Designing an antibody Fv against a Clostridium PqqD family chaperone

The site posed a mixed chemical problem: acidic side chains lay beside a nonpolar patch, across strands and loops, so a binder had to accommodate charge and hydrocarbon close together. The target was a lasso peptide biosynthesis PqqD family chaperone from Clostridium. All structures and effects on binding here were computed predictions, presumably reasonable but never measured.

Target sequence: MVSKLISLDSIVSQKEDVDVTELNKEKIMMDLDKGKYFMLNETGSAIWDTINEPKSVSEIIESIIKEYDIDRETCESTVLEYLEKLRHEEIVFIN

Starting Fv, numbered sequentially along each chain: VH: EVQLVESGGGLVQPGGSLRLSCAASGFIFSDGLMHWVRKAPGKGLEWVARINLGLGVPRYADSVKGRFTISADTSKNTAYLQMNSLRAEDTAVYYCSRQEFGKNGRMQYWGQGTLVTVSS VL: DIQMTQSPSSLSASVGDRVTITCRASQDIIDKLAWYQEKPGKAPKLLIYSADNLQSGVPSRFSGSRSGTDFTLTISSLQPEDFATYYCQQKYSVPYTFGQGTKVEIK

Predicted structure:
């Protein structure tokens, strides 16, 4: 299966009915269909919170930059890398 | 053998409180969801609440949000529905139901139901 | 909230008839729909899950199908024990809403 590359124009949405709880700025999450737990560190938690509604990757980056002291290049690579991990776990979808 | 037994129903005045229990056996308690579903006289089924037994995350129908609290005690293999500020429209038979995690997760196990009557 | 519109509200049929009950979701729910049978004084019984999967122990005369947001429960040859009320439920997102029910009466 060939994965489509995520671009700045890609729209990201959360899987429905994923249960989430927080511990020390990190998230413990469960995809009810898989019955598996996922951990998000502080960075992943911040990204997850920005996509409570569908958003473009560029919108996600803008939200993170406004909230955190991080340069754009580092933010962009971090967001793209993290979104690919979340897509692989099928708890976000890229259109 | 999965078994679910509800208890705690009864007659209560409007504004009162009741706590329902759903005692469970025959499965790994934390490996699933417990749901509450009610059927009011002359009406259809209504989903009320569920709790993720692994994470402790609850979810509620809008009609009960802020008044009902779902919880679980894993040491007793029991789920609870705390019902406060009861109204006449909460009169119903309340069922608990168990759903396992996973792709084939579905509400396949049900208790016998317990009757809650809210009346002056 | 996702509305589940179930039709008909009631029907009368004879033993041996083919019975069809429909349920329409107000938005896309993919295949996350269940069908239940309810008899007076008894808990609901799961018949079909994930739109078209038959629950273990349920007779093969029951089947489910999906076309977009339209879902169908079919009883291929109605039996006397099928006299009951039937509900669909979406399991896509909270709240997990039920249809209003279909009462099946045996002539």
């Amino acid at each position: 299966m060939v994965s489509k590359l995520i671009s700045l124009d890609s729209i990201v949405s959360q899987k429905e009915d994923v249960d989430v709880t927080e511990l020390n700025k990190e998230k413990i999450m469960m995809d009810l269909d898989k019955g598996k737990y996922f951990m998000l560190n502080e960075t992943g938690s911040a990204i997850w919170d920005t996509i409570n509604e569908p958003k473009s990757v560029s919108e996600i980056i803008e939200s993170i930059i406004k909230e955190y002291d991080i340069d754009r290049e580092t933010c962009e690579s971090t967001v793209l890398e993290y979104l690919e991990k979340l897509r692989h776990e099928e708890i976000v979808f890229i259109n | 053998e999965v078994q679910l037994v509800e208890s705690g129903g009864g007659l209560v005045q409007p504004g009162g409180s009741l706590r329902l229990s759903c005692a469970a056996s025959g499965f790994i308690f934390s490996d699933g969801l417990m749901h509450w579903v009610r059927k009011a006289p002359g009406k259809g089924l209504e989903w009320v609440a569920r709790i993720n037994l692994g994470l402790g995350v609850p979810r509620y129908a809008d009609s009960v949000k802020g008044r009902f609290t779902i919880s679980a005690d894993t040491s007793k293999n029991t789920a609870y529905l705390q019902m406060n500020s009861l109204r006449a429209e909460d009169t119903a038979v309340y069922y608990c139901s168990r759903q396992e995690f996973g792709k084939n997760g579905r509400m396949q196990y049900w208790g016998q139901g317990t009757l809650v009557t809210v009346s002056s | 909230d996702i509305q589940m519109t179930q039709s008909p509200s009631s029907l009368s049929a004879s033993v041996g008839d083919r019975v069809t009950i429909t349920c329409r979701a107000s938005q896309d729910i993919i295949d996350k729909l269940a069908w239940y049978q309810e008899k007076p004084g008894k808990a609901p019984k799961l018949l079909i899950y994930s739109a078209d999967n038959l629950q273990s122990g349920v007779p093969s005369r029951f089947s489910g199908s999906r076309s977009g947001t339209d879902f169908t429960l079919t009883i291929s040859s109605l039996q006397p024990e099928d006299f009951a009320t039937y509900y669909c439920q979406q399991k896509y997102s909270v709240p997990y809403t039920f249809g209003q029910g279909t009462k099946v009466e045996i002539k």

At the start, heavy-chain R50 formed salt bridges with target D17 and D19, heavy-chain R59 with D19, and light-chain K32 with D33. Heavy-chain CDR-H2 and CDR-H3 covered the patch around target M30 and L32. Each step mutated the current lead, the best design so far.

1. Heavy-chain F101→Y changed a CDR-H3 ring that rested on target M30 and L32. Swapped into the starting design, it boosted predicted binding and was carried forward. The tyrosine kept those contacts and reached target G35, suggesting that the hydroxyl usefully extended the ring toward the edge of the patch.

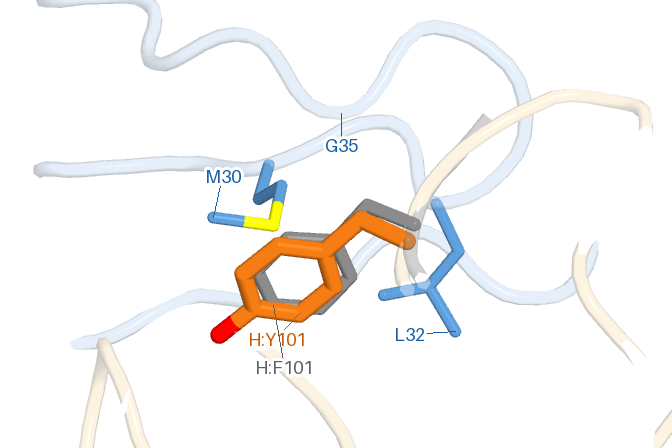
Heavy-chain F101→Y, with the old side chain gray, the new one orange, and target M30, L32 and G35 blue. The close-ups each come from a single predicted structure, whose polar contacts are dashed; a bond that most other predictions lack is treated as absent in the text.

2. Heavy-chain V57→I and K103→G came together. The CDR-H2 valine had touched target D19, and the CDR-H3 lysine had hydrogen-bonded to target D33, backbone to backbone. With both mutations, expected affinity rose, and this became the current lead. The isoleucine added target V20, the glycine kept the backbone bond, and heavy-chain N104 also bonded to D33, although some packing against target D19, I28 and L32 was lost. Extra reach or a more pliable loop could have helped, but neither mutation was isolated.

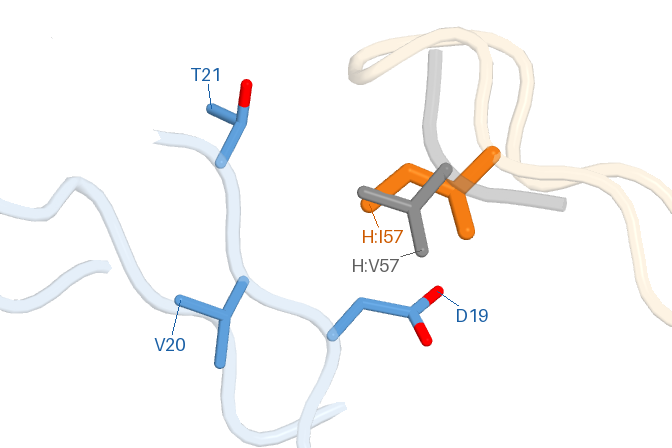
Heavy-chain V57→I with target D19, V20 and T21.

3. Light-chain Y92→L replaced a CDR-L3 ring lying against target E16. The computed verdict was neutral for binding, and the current lead stayed. Leucine made the same contact, so aromaticity seemed unnecessary there.

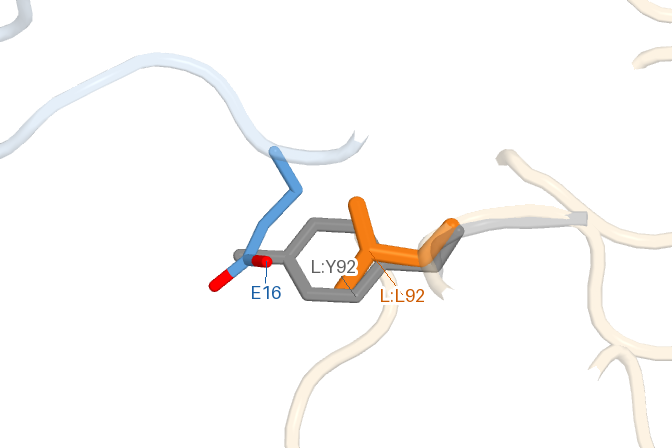
Light-chain Y92→L with target E16.

4. Heavy-chain E100→S altered a CDR-H3 residue with no lasting target contact. The thing to know is that it greatly weakened the modelled interaction and was dropped. Serine made no lasting contact either, yet the Fv shifted on the target. Direct contacts did not explain this; perhaps the glutamate supported the loop's shape.

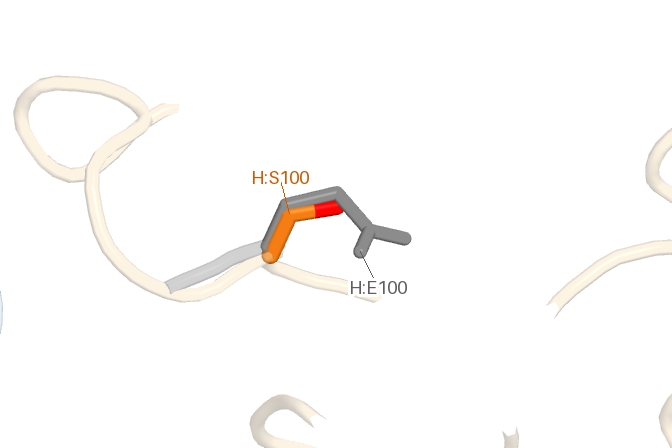
Heavy-chain E100→S, with no target residue near enough to draw.

5. Heavy-chain G102→A was paired with light-chain V94→I. The glycine had bonded to the backbone of target L32, while the valine grazed target D17. Put into the current lead, the pair severely impaired predicted binding and was discarded. The isoleucine still grazed D17, but the alanine lost the L32 bond and only brushed target D33, K34 and G35. A new backbone bond from heavy-chain Y101 to target G35 did not compensate. The alanine's methyl may have hindered a close approach, though the pairing left the blame uncertain.

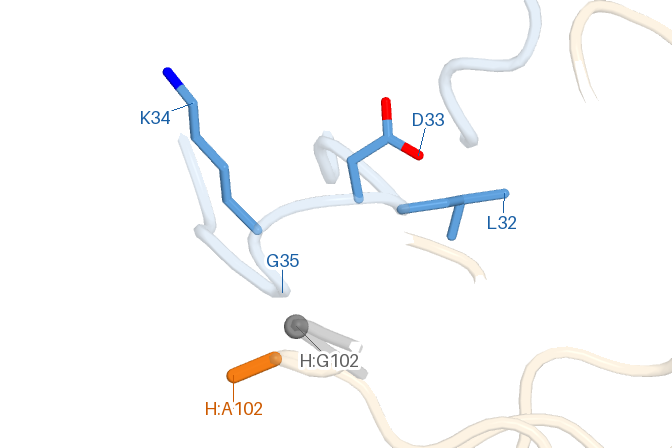
Heavy-chain G102→A with target L32, D33, K34 and G35.

6. Heavy-chain I57→Y put an aromatic ring where isoleucine met target D19 and V20. When the binder carried it, expected affinity fell sharply, so isoleucine stayed. The variant could not be placed reliably on the target, leaving no contacts to interpret. Tyrosine was plausibly too large for a spot that accepted valine and isoleucine.

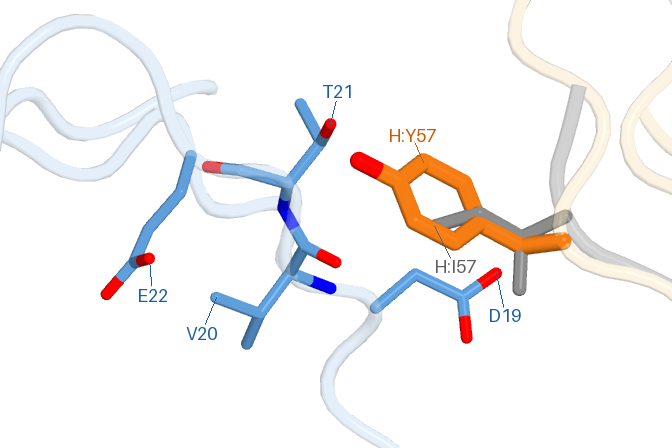
Heavy-chain I57→Y, overlaid on the earlier design's pose, with target D19, V20, T21 and E22.

7. Heavy-chain G54→Q added a side chain at a CDR-H2 position that had no persistent contact. The verdict was stabilizing for predicted binding, and the variant became the current lead. The glutamine hydrogen-bonded to target Y37, probably because its amide could span a gap that glycine had left open.

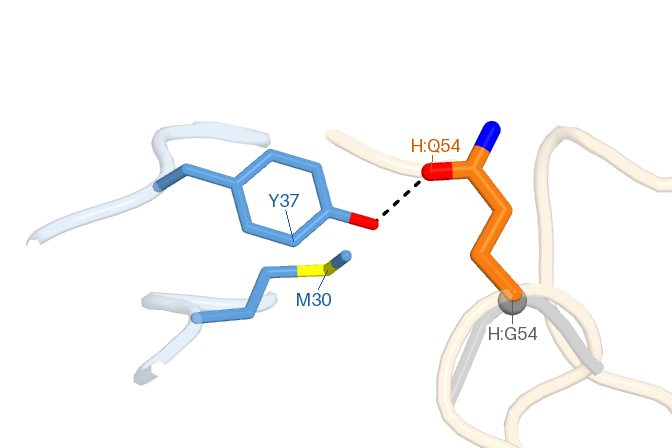
Heavy-chain G54→Q with target M30 and Y37.

8. Heavy-chain L55→F enlarged a CDR-H2 residue seated on target D19, M30 and Y37. What mattered was that it weakened the modelled interaction, and leucine was retained. The ring kept those partners and added target V20, T21, I28 and M29. The broader contact did not account for the loss, which may have reflected crowding.

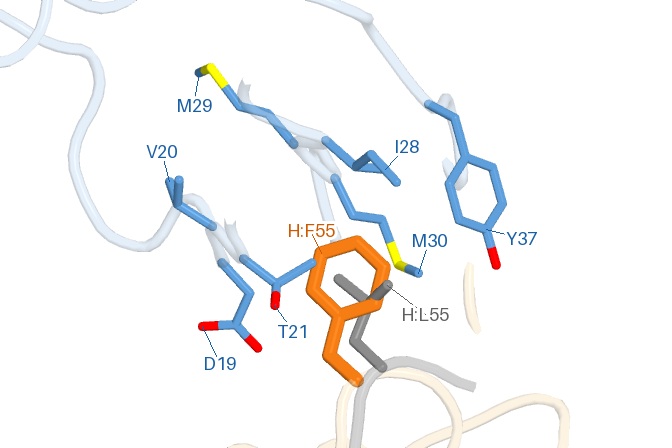
Heavy-chain L55→F with target D19, V20, T21, I28, M29, M30 and Y37.

9. Heavy-chain Y101→F, a reversion, came with light-chain K91→S in CDR-L3. The tyrosine had lain on target M30, and the lysine had just reached target D17. Introduced into the current lead, they impaired predicted binding and were not kept. The serine remained marginal, the phenylalanine regained target L32, and heavy-chain Q54 met M30. However, heavy-chain G103, N104 and G105 all lost their backbone bonds to target D33. That loss probably outweighed the added packing, whichever mutation caused it.

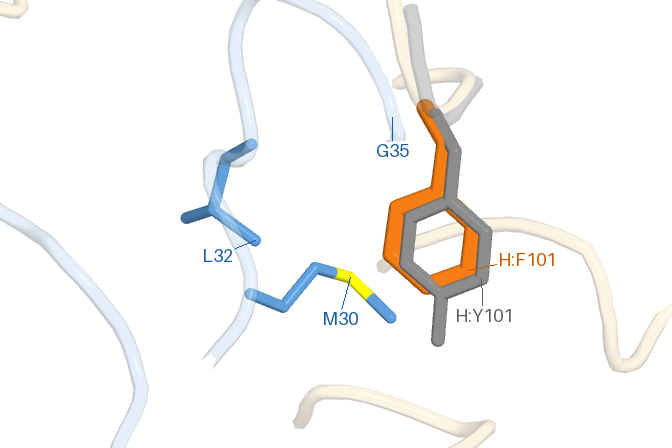
Heavy-chain Y101→F with target M30, L32 and G35.

10. Heavy-chain N104→L was combined with light-chain I30→L. The asparagine had bonded to the backbone of target D33, while the CDR-L1 isoleucine had no regular partner on the target. With this pair, expected affinity fell, and the current lead stood. Light-chain L30 stayed out of contact. Heavy-chain L104 kept the bond and leaned on D33, but its neighbours G103 and G105 lost their bonds to that residue. Heavy-chain Y101 gained target L32, while heavy-chain L55 left target Y37. A disturbed CDR-H3 seemed the likelier cause.

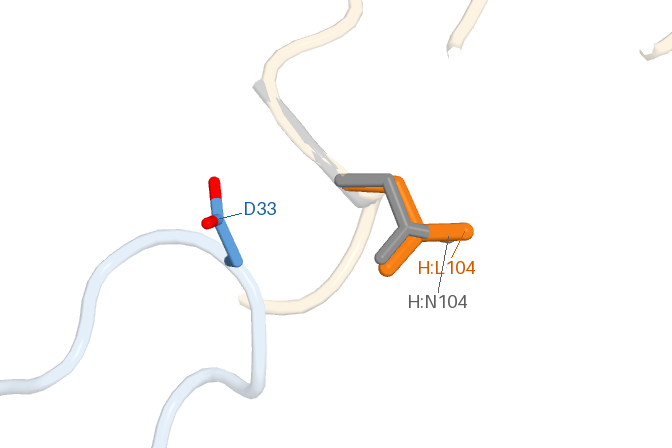
Heavy-chain N104→L with target D33.

11. Heavy-chain N104→L, at the same backbone link to target D33, next came with light-chain S93→A, whose serine had rested on target E16. The computed verdict was strongly destabilizing for binding, and both were rejected. The leucine held its backbone bond, and the alanine only skimmed E16. These small changes did not explain so large a drop.

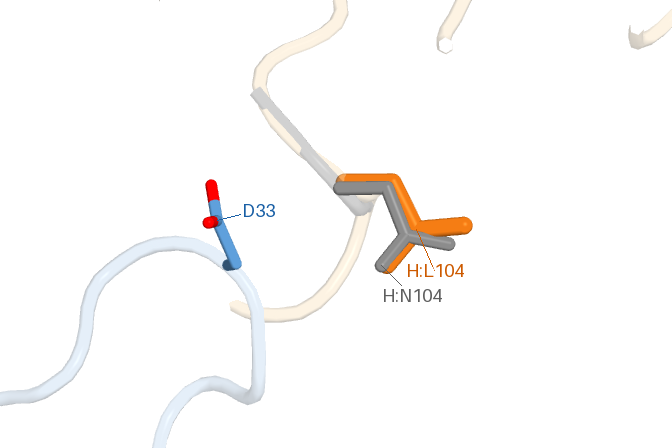
Heavy-chain N104→L beside target D33.

12. Heavy-chain N104→L was then made alone, replacing the asparagine bonded to target D33. The point here was that it weakened the predicted interaction by itself, so asparagine stayed. As in step 10, the leucine kept the bond and lay against D33, heavy-chain Y101 gained target L32, and heavy-chain G103 and G105 lost their D33 bonds. Asparagine readily adopts turn conformations that leucine disfavors, so it may have shaped the loop.

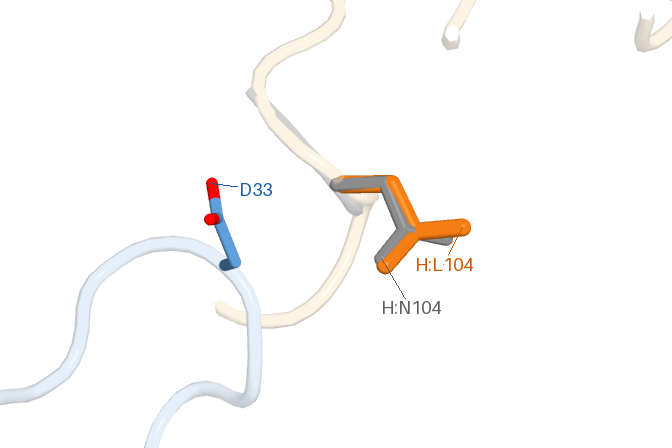
Heavy-chain N104→L, shown with target D33.

13. Light-chain S93→A and Y96→K both changed CDR-L3. The serine had contacted target E16, and the tyrosine had lain against target D17 and hydrogen-bonded to it. Swapped into the current lead, they left predicted binding about the same and were not adopted. The alanine kept E16 and the lysine formed a salt bridge with D17, while heavy-chain Y101 gained target L32 and heavy-chain L55 lost target M30. The new ion pair may only have repaid the lost tyrosine contacts and the cost of shedding water.

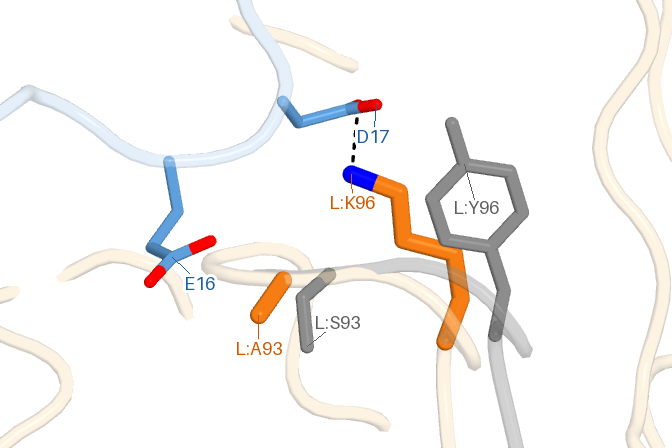
Light-chain Y96→K and S93→A with target E16 and D17.

14. Heavy-chain Y101→F and N104→L replaced the ring on target M30 and the asparagine bonded to target D33. When the binder carried both, expected affinity fell steeply, and they were set aside. The phenylalanine added target L32, but the leucine scarcely reached D33 and the Fv moved. Heavy-chain G103 lost its D33 bond, and heavy-chain L55 and I57 lost target Y37 and V20, respectively. A disturbance in CDR-H3 appeared to have spread to the CDR-H2 contacts.

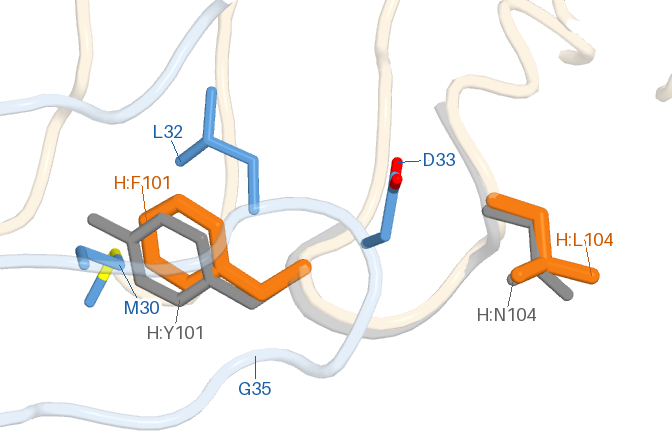
Heavy-chain Y101→F and N104→L with target M30, L32, D33 and G35.

15. Heavy-chain L55→H made the residue on target D19, M30 and Y37 more polar. It was judged strongly destabilizing for modelled binding and was dropped. Histidine kept only Y37, and heavy-chain I57 lost target V20, though heavy-chain Y101 gained target L32. Together with step 8, this suggested that the position needed leucine's shape as well as its hydrophobicity.

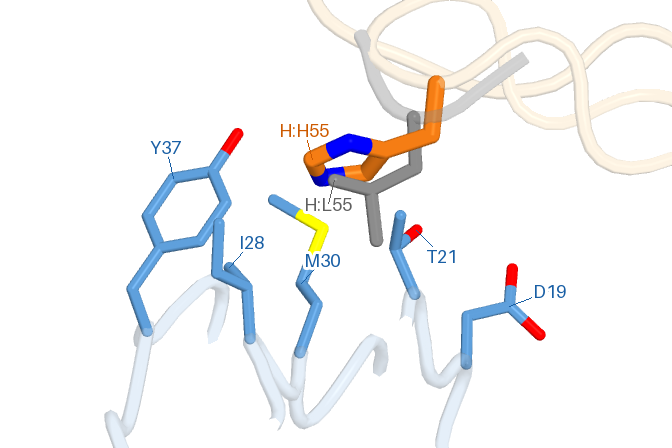
Heavy-chain L55→H with target D19, T21, I28, M30 and Y37.

16. Heavy-chain G102→S changed the glycine bonded to the backbone of target L32. The upshot was a weaker predicted interaction, and glycine stayed. Serine held no stable contact, heavy-chain G103 and N104 lost their bonds to target D33, and heavy-chain L55 came off target M30. In keeping with step 5, even a small side chain seemed to upset the backbone pairing.

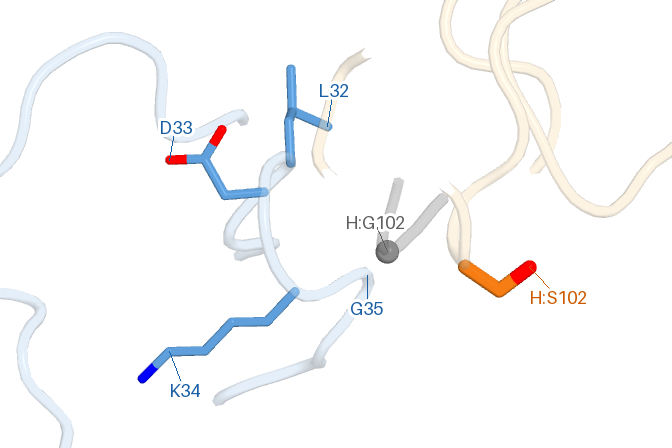
Heavy-chain G102→S with target L32, D33, K34 and G35.

The best design overall came from step 7 and carried heavy-chain G54→Q, V57→I, F101→Y and K103→G. It was predicted to bind far better than the start, with a confidently modelled interface.

Final sequence: VH: EVQLVESGGGLVQPGGSLRLSCAASGFIFSDGLMHWVRKAPGKGLEWVARINLQLGIPRYADSVKGRFTISADTSKNTAYLQMNSLRAEDTAVYYCSRQEYGGNGRMQYWGQGTLVTVSS VL: DIQMTQSPSSLSASVGDRVTITCRASQDIIDKLAWYQEKPGKAPKLLIYSADNLQSGVPSRFSGSRSGTDFTLTISSLQPEDFATYYCQQKYSVPYTFGQGTKVEIK

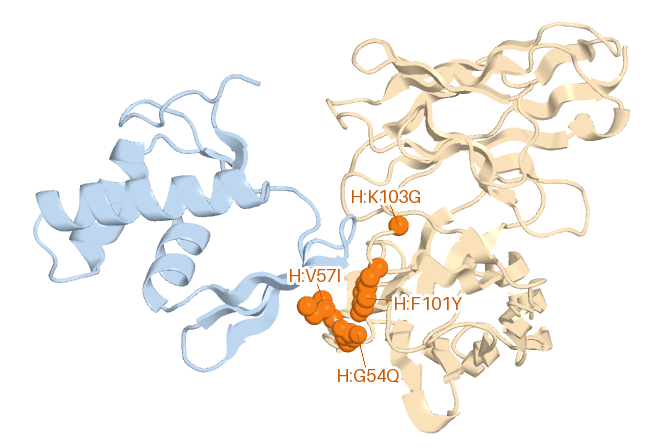
The whole final complex, with the target pale blue, the binder pale orange, and side chains that differ from the start as orange spheres.

The predictions favored a binder that met target D17, D19 and D33 with positive charge, from heavy-chain R50 and R59 and light-chain K32, although these were never varied. In CDR-H2, they favored heavy-chain Q54 as a hydrogen-bond partner for target Y37, and medium aliphatic side chains at 55 and 57, where rings fared worse. In CDR-H3, they favored heavy-chain Y101 over target M30, followed by a glycine-rich turn, including G102 and N104, that presented its backbone to target L32 and D33. Light-chain 92 and 96 looked more tolerant. The changes to avoid in that heavy-chain loop were a side chain at 102, leucine at 104, and loss of E100, which mattered to predicted binding despite having no lasting contact with the target.